# Varying a nanobody against an archaeal DUF1947 protein

A site built largely from loops and helices, with hydrophobic, polar and charged side chains close together, poses a chemical problem. Burying nonpolar surface is favorable, but any polar group stripped of water along the way needs a new partner. The target here, a DUF1947 domain-containing protein from Archaea, presents such a site to a nanobody (VHH).

Target sequence: MICLSNGVVRVLKLKRRHFLKRSEVKKLSEEAHQFLGVVIPSEDIEVAFTQDDDEVYFHHGQPLLIRRGGKLFPSLKSLLAGSLTLPKVVVDMGAVPHVTNGADVMLPGIRAVDGAVKAGSLVVVVDEKHGKPLAVGESLLDTEAIKSGGKGKAIKNLHWIGDDYWLLGKAE

Starting binder: QLQLVESGGGLVQAGGSLRLSCTASGSTLLMGWFRQGPGKEREFVAVINYSGNRTYYVDSVKGRFTISRDNAKNTLYLQMNSLKSEDTAVYYCAAIDFDNDGADYWGKGTRVTVSS

In silico complex, binder last:
Amino acid sequence: MICLSNGVVRVLKLKRRHFLKRSEVKKLSEEAHQFLGVVIPSEDIEVAFTQDDDEVYFHHGQPLLIRRGGKLFPSLKSLLAGSLTLPKVVVDMGAVPHVTNGADVMLPGIRAVDGAVKAGSLVVVVDEKHGKPLAVGESLLDTEAIKSGGKGKAIKNLHWIGDDYWLLGKAE
Amino acid sequence: QLQLVESGGGLVQAGGSLRLSCTASGSTLLMGWFRQGPGKEREFVAVINYSGNRTYYVDSVKGRFTISRDNAKNTLYLQMNSLKSEDTAVYYCAAIDFDNDGADYWGKGTRVTVSS
């Protein structure tokens, strides 16, 4: 039950937890659909707050969405479970240690990209061997610019395996 | 399939020290220690990321336990100082595989008994 991928309890201190009202779930659902293209559950969503007033949304005790500095994005846990999805950016295996340490993704490290990415879009960074999520990022470039290659930063890393938000346990 | 083997457990008097090791059969990303005391559920002890620059501990062990890793040897460590009787448990190593196949891997555990 408790494990590294789904149960490291309370590494971040979460101040306040409460279930969202129906109207709050509706607003969150509209935002998630509009900005992320995802559909979230219509009930049983709990919000908790970090000491920096970032928000973590839980569904049935699992992290679903994170709001950090006003930006909403899926948790890696929800992407690994397949309950939410994002367009993929595939990185080579040499990039894995850097991405899982919080580094941004540079153009030379990218092996493939889904065809619907725009600058400002959220993406899931996956490894080339297994296709498993490593990080959630914001693309700085669109698909065509990424495919054109070159040098420079392509994806701003927002949330990665082993960060504070990955280490959150289930809401109890 | 990644294998984890713990060592270093034993009998120690309160106030003493032990160092646990966990050797992985391959490279790992996230690694950690968990423990299960007599009649208790398994609990988190400490976790360390790949580079070693982020570590987290359960409050009851802060200042007494130090997690570290040596990626060249695929080995995780837990230095346990100022041991107390409530630290008595089977200590388990856990890891996420370097390739991130989505699974957690666990060792069989090493027993630590702290006598008063």

Numbering runs sequentially along each chain, with no antibody scheme. Every structure and outcome is computed, so each is a plausible guess and none is a measurement. Each mutant is built on and compared with the current lead, the best design up to that point.

## 1. G32R and S51R

Binder Gly32 and Ser51 both become arginine. The starting design cannot be placed reliably on the target, so their contacts are unknown. Versus the current lead, this mutant is predicted to bind worse. Its placement is also uncertain, leaving no contacts to explain the loss, and the effects of the two bulky cations cannot be separated. Both changes are dropped.

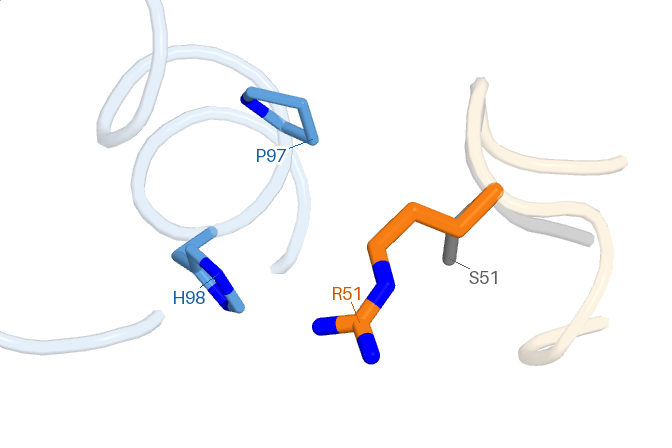
S51R near target Pro97 and His98, with the old binder laid onto the new pose, the old side chain gray, the new one orange and target residues blue. Each close-up shows one of several predicted models, with close polar atoms joined by dashes; the discussion ignores those that don't recur across predictions.

## 2. D104E

Binder Asp104, with no assignable contacts, gains one methylene and keeps its charge. Introduced into the binder, D104E lowers the predicted affinity. Neither complex is defined well enough to show why, and the starting design remains the lead.

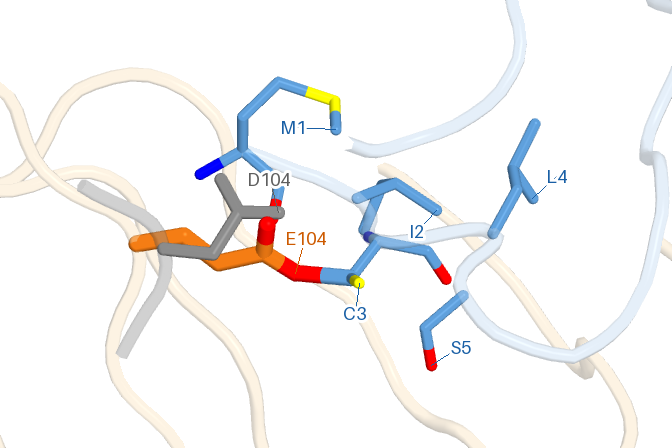
D104E beside the target stretch from Met1 to Ser5.

## 3. M31W

Binder Met31, whose contacts are likewise unknown, becomes tryptophan. M31W yields a binder expected to grip the target more firmly than the current lead does. The complex now has a credible geometry, although Trp31 only grazes target Leu4. So little contact hardly explains the gain; perhaps the indole steadies the nanobody's own structure. M31W is carried forward.

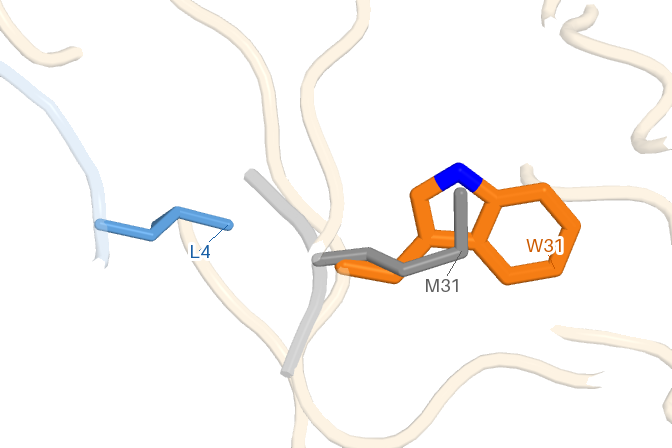
M31W with target Leu4.

## 4. D104E alongside Trp31

The change at position 104 is now made in the Trp31 design. Here binder Asp104 lies against target Cys3, Leu4 and Ser5, hydrogen bonding to the backbone of the latter two and to the Ser5 side chain. Versus the current lead, D104E is modelled as binding worse. The mutant has no dependable placement. In this background, the extra length may misalign the carboxylate with its partners. Asp104 stays.

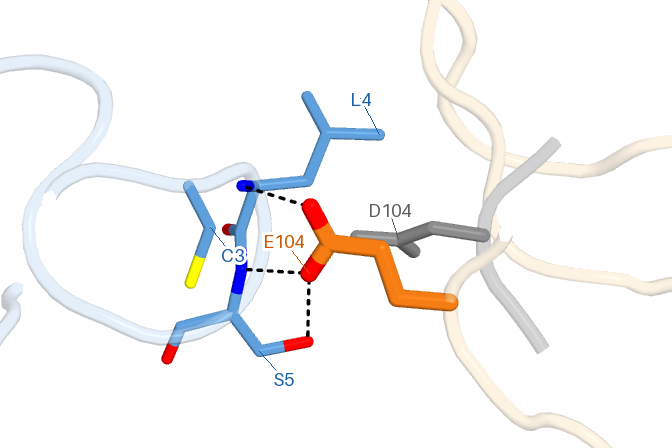
D104E with target Cys3, Leu4 and Ser5.

## 5. A94I

Binder Ala94, whose methyl group rests on target Leu4, becomes isoleucine. With A94I, computed affinity is severely compromised. The binder can no longer be positioned with confidence. A side chain that branches next to the backbone may be hard to accommodate here, though no contacts confirm this. Alanine is kept.

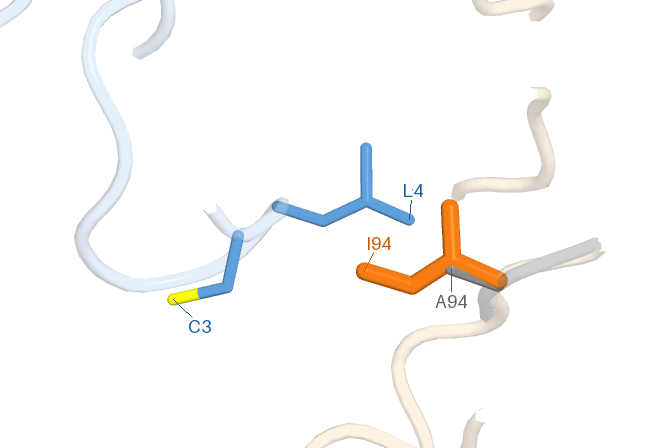
A94I with target Cys3 and Leu4, the mutant laid onto the earlier design's pose.

## 6. F98L and D101P

Two changes fall in the binder's third variable loop, where Phe98 touches target Pro97 and Asp101 touches target His130. Together they yield a binder predicted to grip far more firmly than the current lead.

Leu98 still meets target Pro97, while Pro101 settles against target Asp127, Lys132 and Leu134. Binder Asp99 and Asn100 now engage target His130, and binder Ser51 gains a backbone hydrogen bond with target Asn101. Binder Val47 leaves target Leu4, and Asn100 loses its bond to the backbone of target Pro133. Proline plausibly stiffens the loop and removes a negative charge near target Asp127, but neither change is tested alone. Both are carried forward.

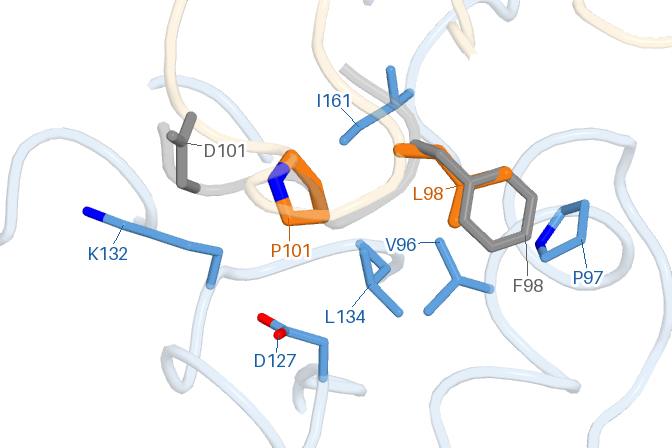
D101P and F98L with target Val96, Pro97, Asp127, Lys132, Leu134 and Ile161, the old binder laid onto the new pose.

## 7. S51H and D99E

Binder Ser51, which hydrogen bonds with target Asn101, becomes histidine. Binder Asp99, which has a backbone hydrogen bond with target His130, becomes glutamate. Versus the current lead, the mutant is predicted to bind about equally well. His51 leans on target Asn101 and bonds to the backbone of target Pro97. Glu99 keeps the backbone bond and adds a salt bridge to target Lys129. These gains may simply offset the lost serine bonds. Neither change is adopted.

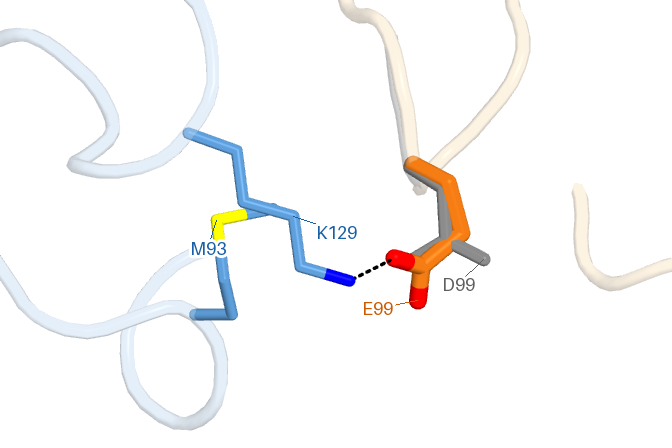
D99E with target Met93 and Lys129.

## 8. A94K

Binder Ala94, now only brushing target Leu4, becomes lysine. Introduced into the binder, A94K leaves modelled affinity roughly conserved. The nanobody shifts, with Lys94 just reaching target Ala171 and Glu172. Binder Phe34 trades target Ile2 and Leu4 for Ala171, and binder Phe44 leaves target Val9. Flexible, unbranched lysine may permit an alternative fit that isoleucine did not, although the backgrounds differ. The lead is unchanged.

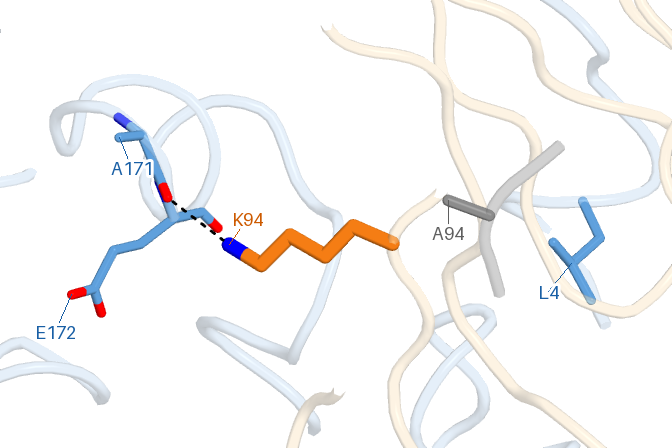
A94K with target Leu4, Ala171 and Glu172.

## 9. I96V

Binder Ile96, which sits against target Leu4, is shortened by one carbon. I96V yields a binder expected to hold the target less firmly than the current lead does. Val96 merely skims target Ile161, and the binder moves. Its Ser51 loses the backbone bond with target Asn101, while its Asp104 loses contact with target Cys3 and the bond to the Leu4 backbone. Isoleucine's reach probably helps keep these other contacts aligned, and it stays.

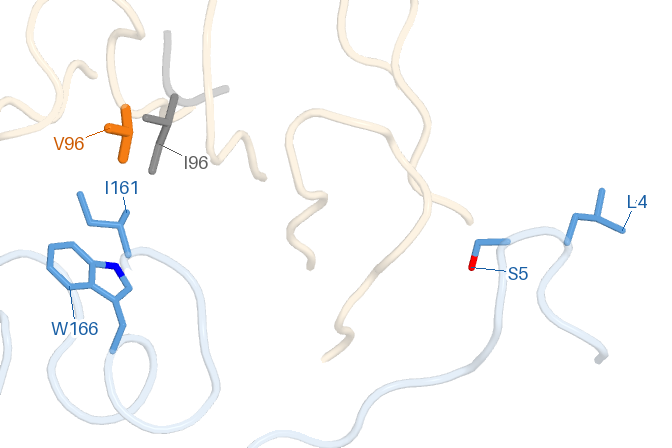
I96V with target Leu4, Ser5, Ile161 and Trp166.

## 10. L30K

Binder Leu30, nestled against target Ile161 and Gly162, becomes lysine. Versus the current lead, L30K is predicted to bind far worse. No reliable complex emerges. A likely reason is the cost of pulling a charged amine out of water into a spot suited to hydrocarbon. Leu30 is retained.

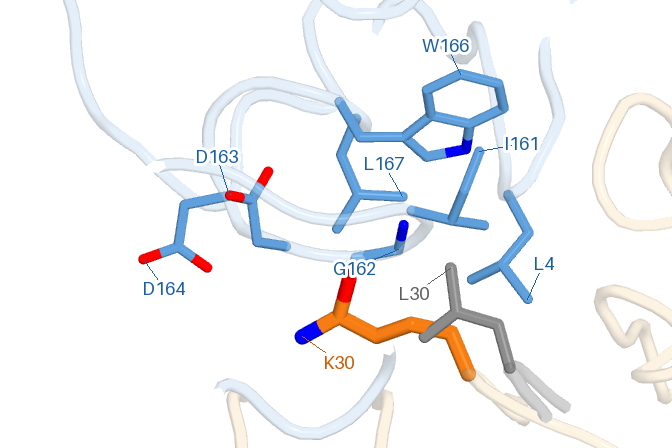
L30K with target Leu4, Ile161 through Asp164, Trp166 and Leu167.

## 11. Y50Q and N100F

Binder Tyr50, lying on target Pro97, becomes glutamine, and binder Asn100, touching target His130, becomes phenylalanine. Together the changes sharply reduce computed affinity. Gln50 scarcely reaches Pro97, while Phe100 contacts target His130 and Lys132. Binder Ser51 loses its backbone bond with target Asn101, and binder Pro101 parts from target Asp127. Aromatic rings pair well with proline, so losing tyrosine is a plausible cause, but this mutant does not isolate it. Both changes are discarded.

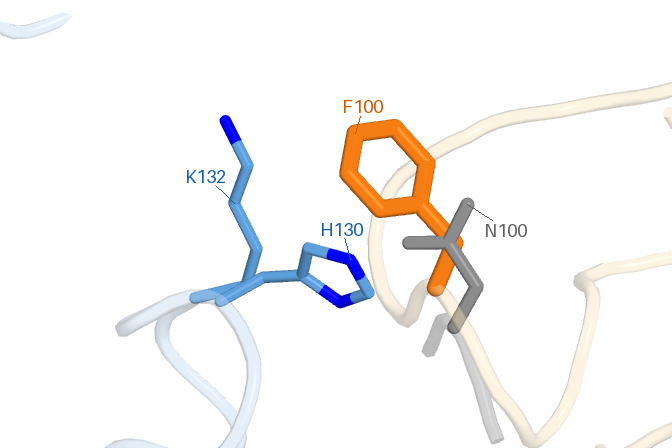
N100F with target His130 and Lys132.

## 12. S51N and P101N

Asparagine replaces both binder Ser51, the hydrogen-bond partner of target Asn101, and binder Pro101, which contacts target Asp127, Lys132 and Leu134. The resulting binder is predicted to grip far less firmly than the current lead. Its position is too uncertain to assign contacts. The loss fits the idea that proline shapes the loop, though S51N may contribute. Neither change is kept.

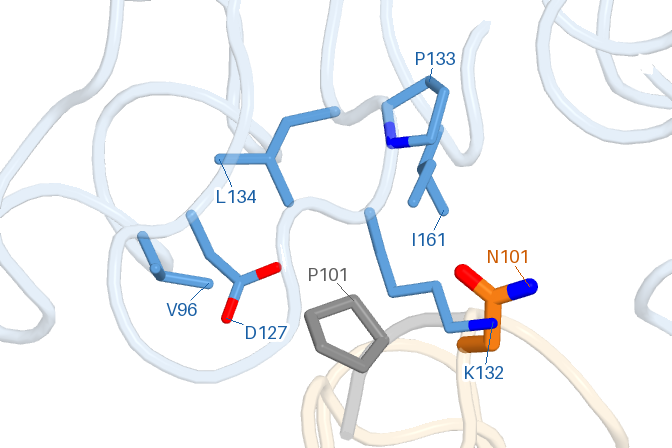
P101N with target Val96, Asp127, Lys132, Pro133, Leu134 and Ile161, the mutant laid onto the earlier design's pose.

## 13. N100Y

Binder Asn100, next to target His130, becomes tyrosine. Versus the current lead, N100Y is modelled as binding about as well. Tyr100 touches target His130 and Lys132, as Phe100 did, but the added contact brings no clear benefit. This tolerance of a ring suggests that Y50Q was the more damaging change in mutant 11. Asn100 stays.

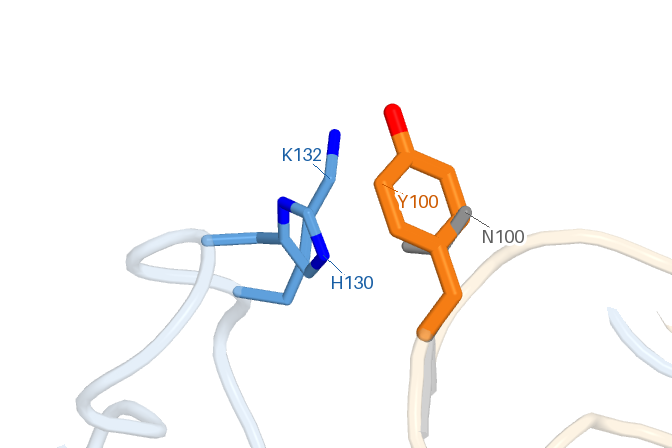
N100Y with target His130 and Lys132.

## 14. G102I

Binder Gly102, in faint contact with target Ser5, Leu80 and Lys132, becomes isoleucine. Introduced into the binder, G102I compromises predicted affinity. Ile102 presses on Leu80 and Lys132 and makes a backbone hydrogen bond with Ser5, and binder Val47 regains target Leu4. However, binder Pro101 loses target Lys132, and binder Asp104 no longer rests on Leu4. The added bulk seems to displace its neighbors, and the loop may need glycine's backbone freedom. Glycine is kept.

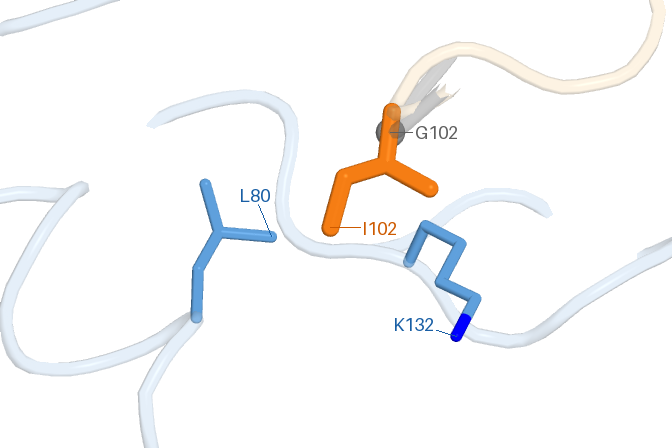
G102I with target Leu80 and Lys132.

## 15. D104E alongside Trp31, Leu98 and Pro101

Binder Asp104, still touching target Cys3, Leu4 and Ser5 and hydrogen bonding to the last two, becomes glutamate. This time D104E yields a binder expected to grip more firmly than the current lead. Glu104 preserves the hydrogen bonds while giving up the packing against Ser5, and binder Val47 returns to target Leu4.

This mutant differs from mutant 4 only by F98L and D101P, so the remodelled loop presumably accommodates the longer side chain. The effect of a change depends on its background. D104E is carried forward.

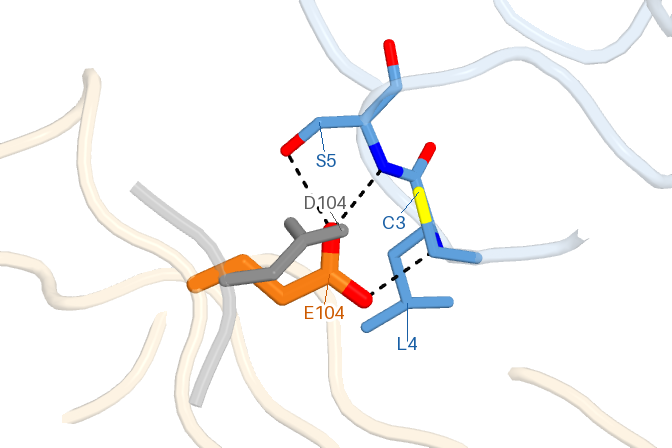
D104E beside target Cys3, Leu4 and Ser5.

## 16. S51F

Binder Ser51, hydrogen bonded to target Asn101, becomes phenylalanine. Versus the current lead, S51F is predicted to bind better. The hydrogen bonds go, and the ring spreads over target Pro97, His98 and Asn101. Binder Leu29 and Leu98 release Pro97, and Leu29 also leaves target Thr100. A broad nonpolar face apparently repays these losses, perhaps more fully than the smaller, more polar histidine of mutant 7 could. S51F is carried forward.

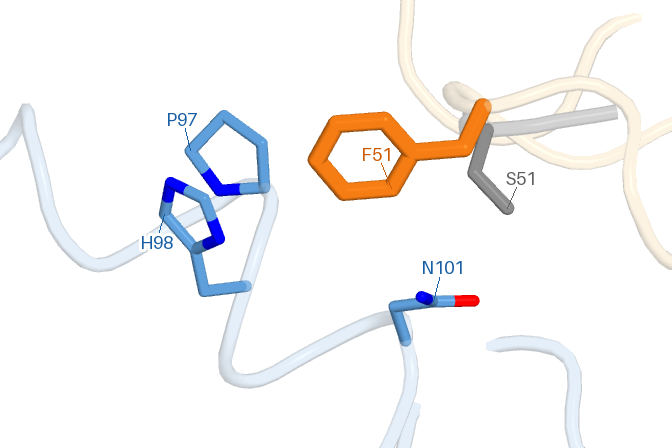
S51F with target Pro97, His98 and Asn101.

## 17. V47W

Binder Val47, in contact with target Leu4, becomes tryptophan. With V47W, modelled affinity falls. Trp47 lies against target Leu167 and Lys170 in a shifted complex. Binder Leu29 and Leu98 recover target Thr100 and Pro97, respectively, and binder Tyr56 bonds to the backbone of target Gly162. But binder Phe34 leaves target Cys3 and Leu4, and binder Arg54 loses its salt bridge to target Asp164. The indole is probably too large for the original fit. Val47 stays.

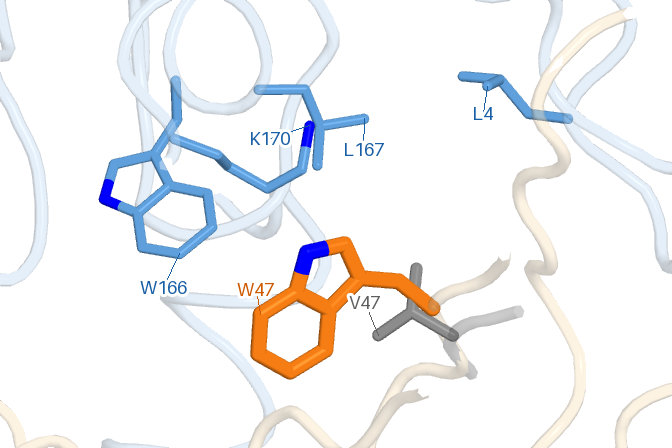
V47W with target Leu4, Trp166, Leu167 and Lys170.

## 18. L29D

Binder Leu29, resting on target Val96, becomes aspartate. L29D yields a binder predicted to grip far less firmly than the current lead. Asp29 hydrogen bonds to target Thr100, and the nanobody moves. Its Phe34 abandons target Ile2, Cys3 and Leu4 for Ala171, while its Tyr56 meets target Val9. A carboxylate likely suits the valine surface poorly, and the new bond does not appear to repay the lost packing. The change is rejected.

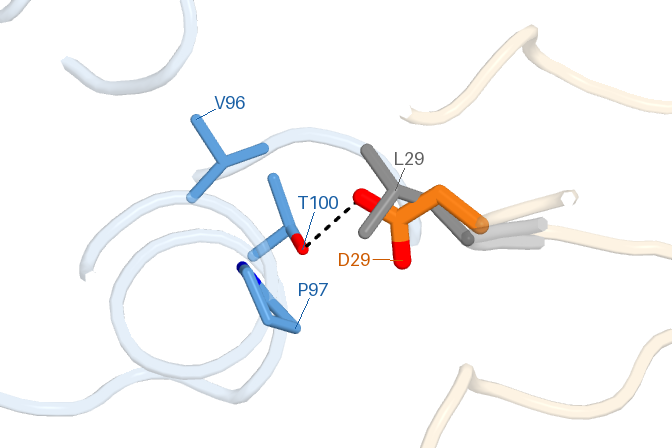
L29D with target Val96, Pro97 and Thr100.

## What this target wants from a binder

The best design overall is mutant 16, which carries M31W, S51F, F98L, D101P and D104E. It has a confidently modelled interface and is predicted to bind far better than the start.

Final sequence: QLQLVESGGGLVQAGGSLRLSCTASGSTLLWGWFRQGPGKEREFVAVINYFGNRTYYVDSVKGRFTISRDNAKNTLYLQMNSLKSEDTAVYYCAAIDLDNPGAEYWGKGTRVTVSS

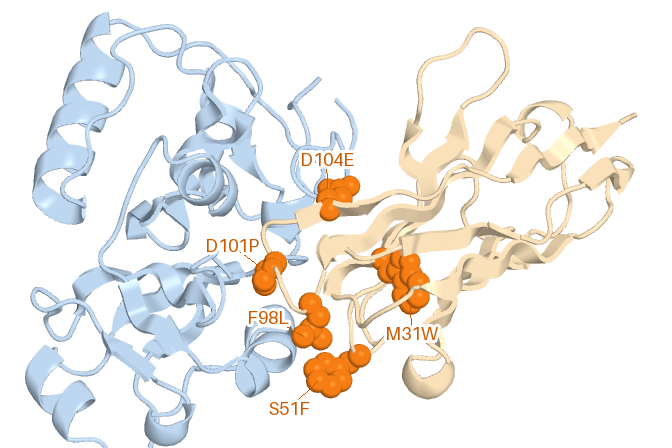
The whole final complex, with the target pale blue, the binder pale orange and the side chains that differ from the start as orange spheres.

The predictions favor a close hydrophobic fit around target Leu4, supplied by binder Phe34, Val47, Ala94 and Ile96. Beside it, an acidic residue at binder position 104 hydrogen bonds with target Leu4 and Ser5, with glutamate preferred only once Leu98 and Pro101 are present. That pair is favored together, placing the proline against target Asp127, Lys132 and Leu134. Binder Trp31 also helps, possibly indirectly.

They also favor aromatic rings at binder positions 50 and 51 over target Pro97, and leucines at 29 and 30 against target Val96 and Ile161. Binder Arg54 and Asp99 add modelled salt bridges to target Asp164 and Lys129, though neither is tested alone. Binder position 100 accepts asparagine or tyrosine.

On the binder, the predictions argue against charge at 29 or 30, isoleucine at 94 or 102, tryptophan at 47 and trimming Ile96 to valine. Several mutants gain contacts yet lose predicted affinity, so each new contact has to be weighed against those it displaces.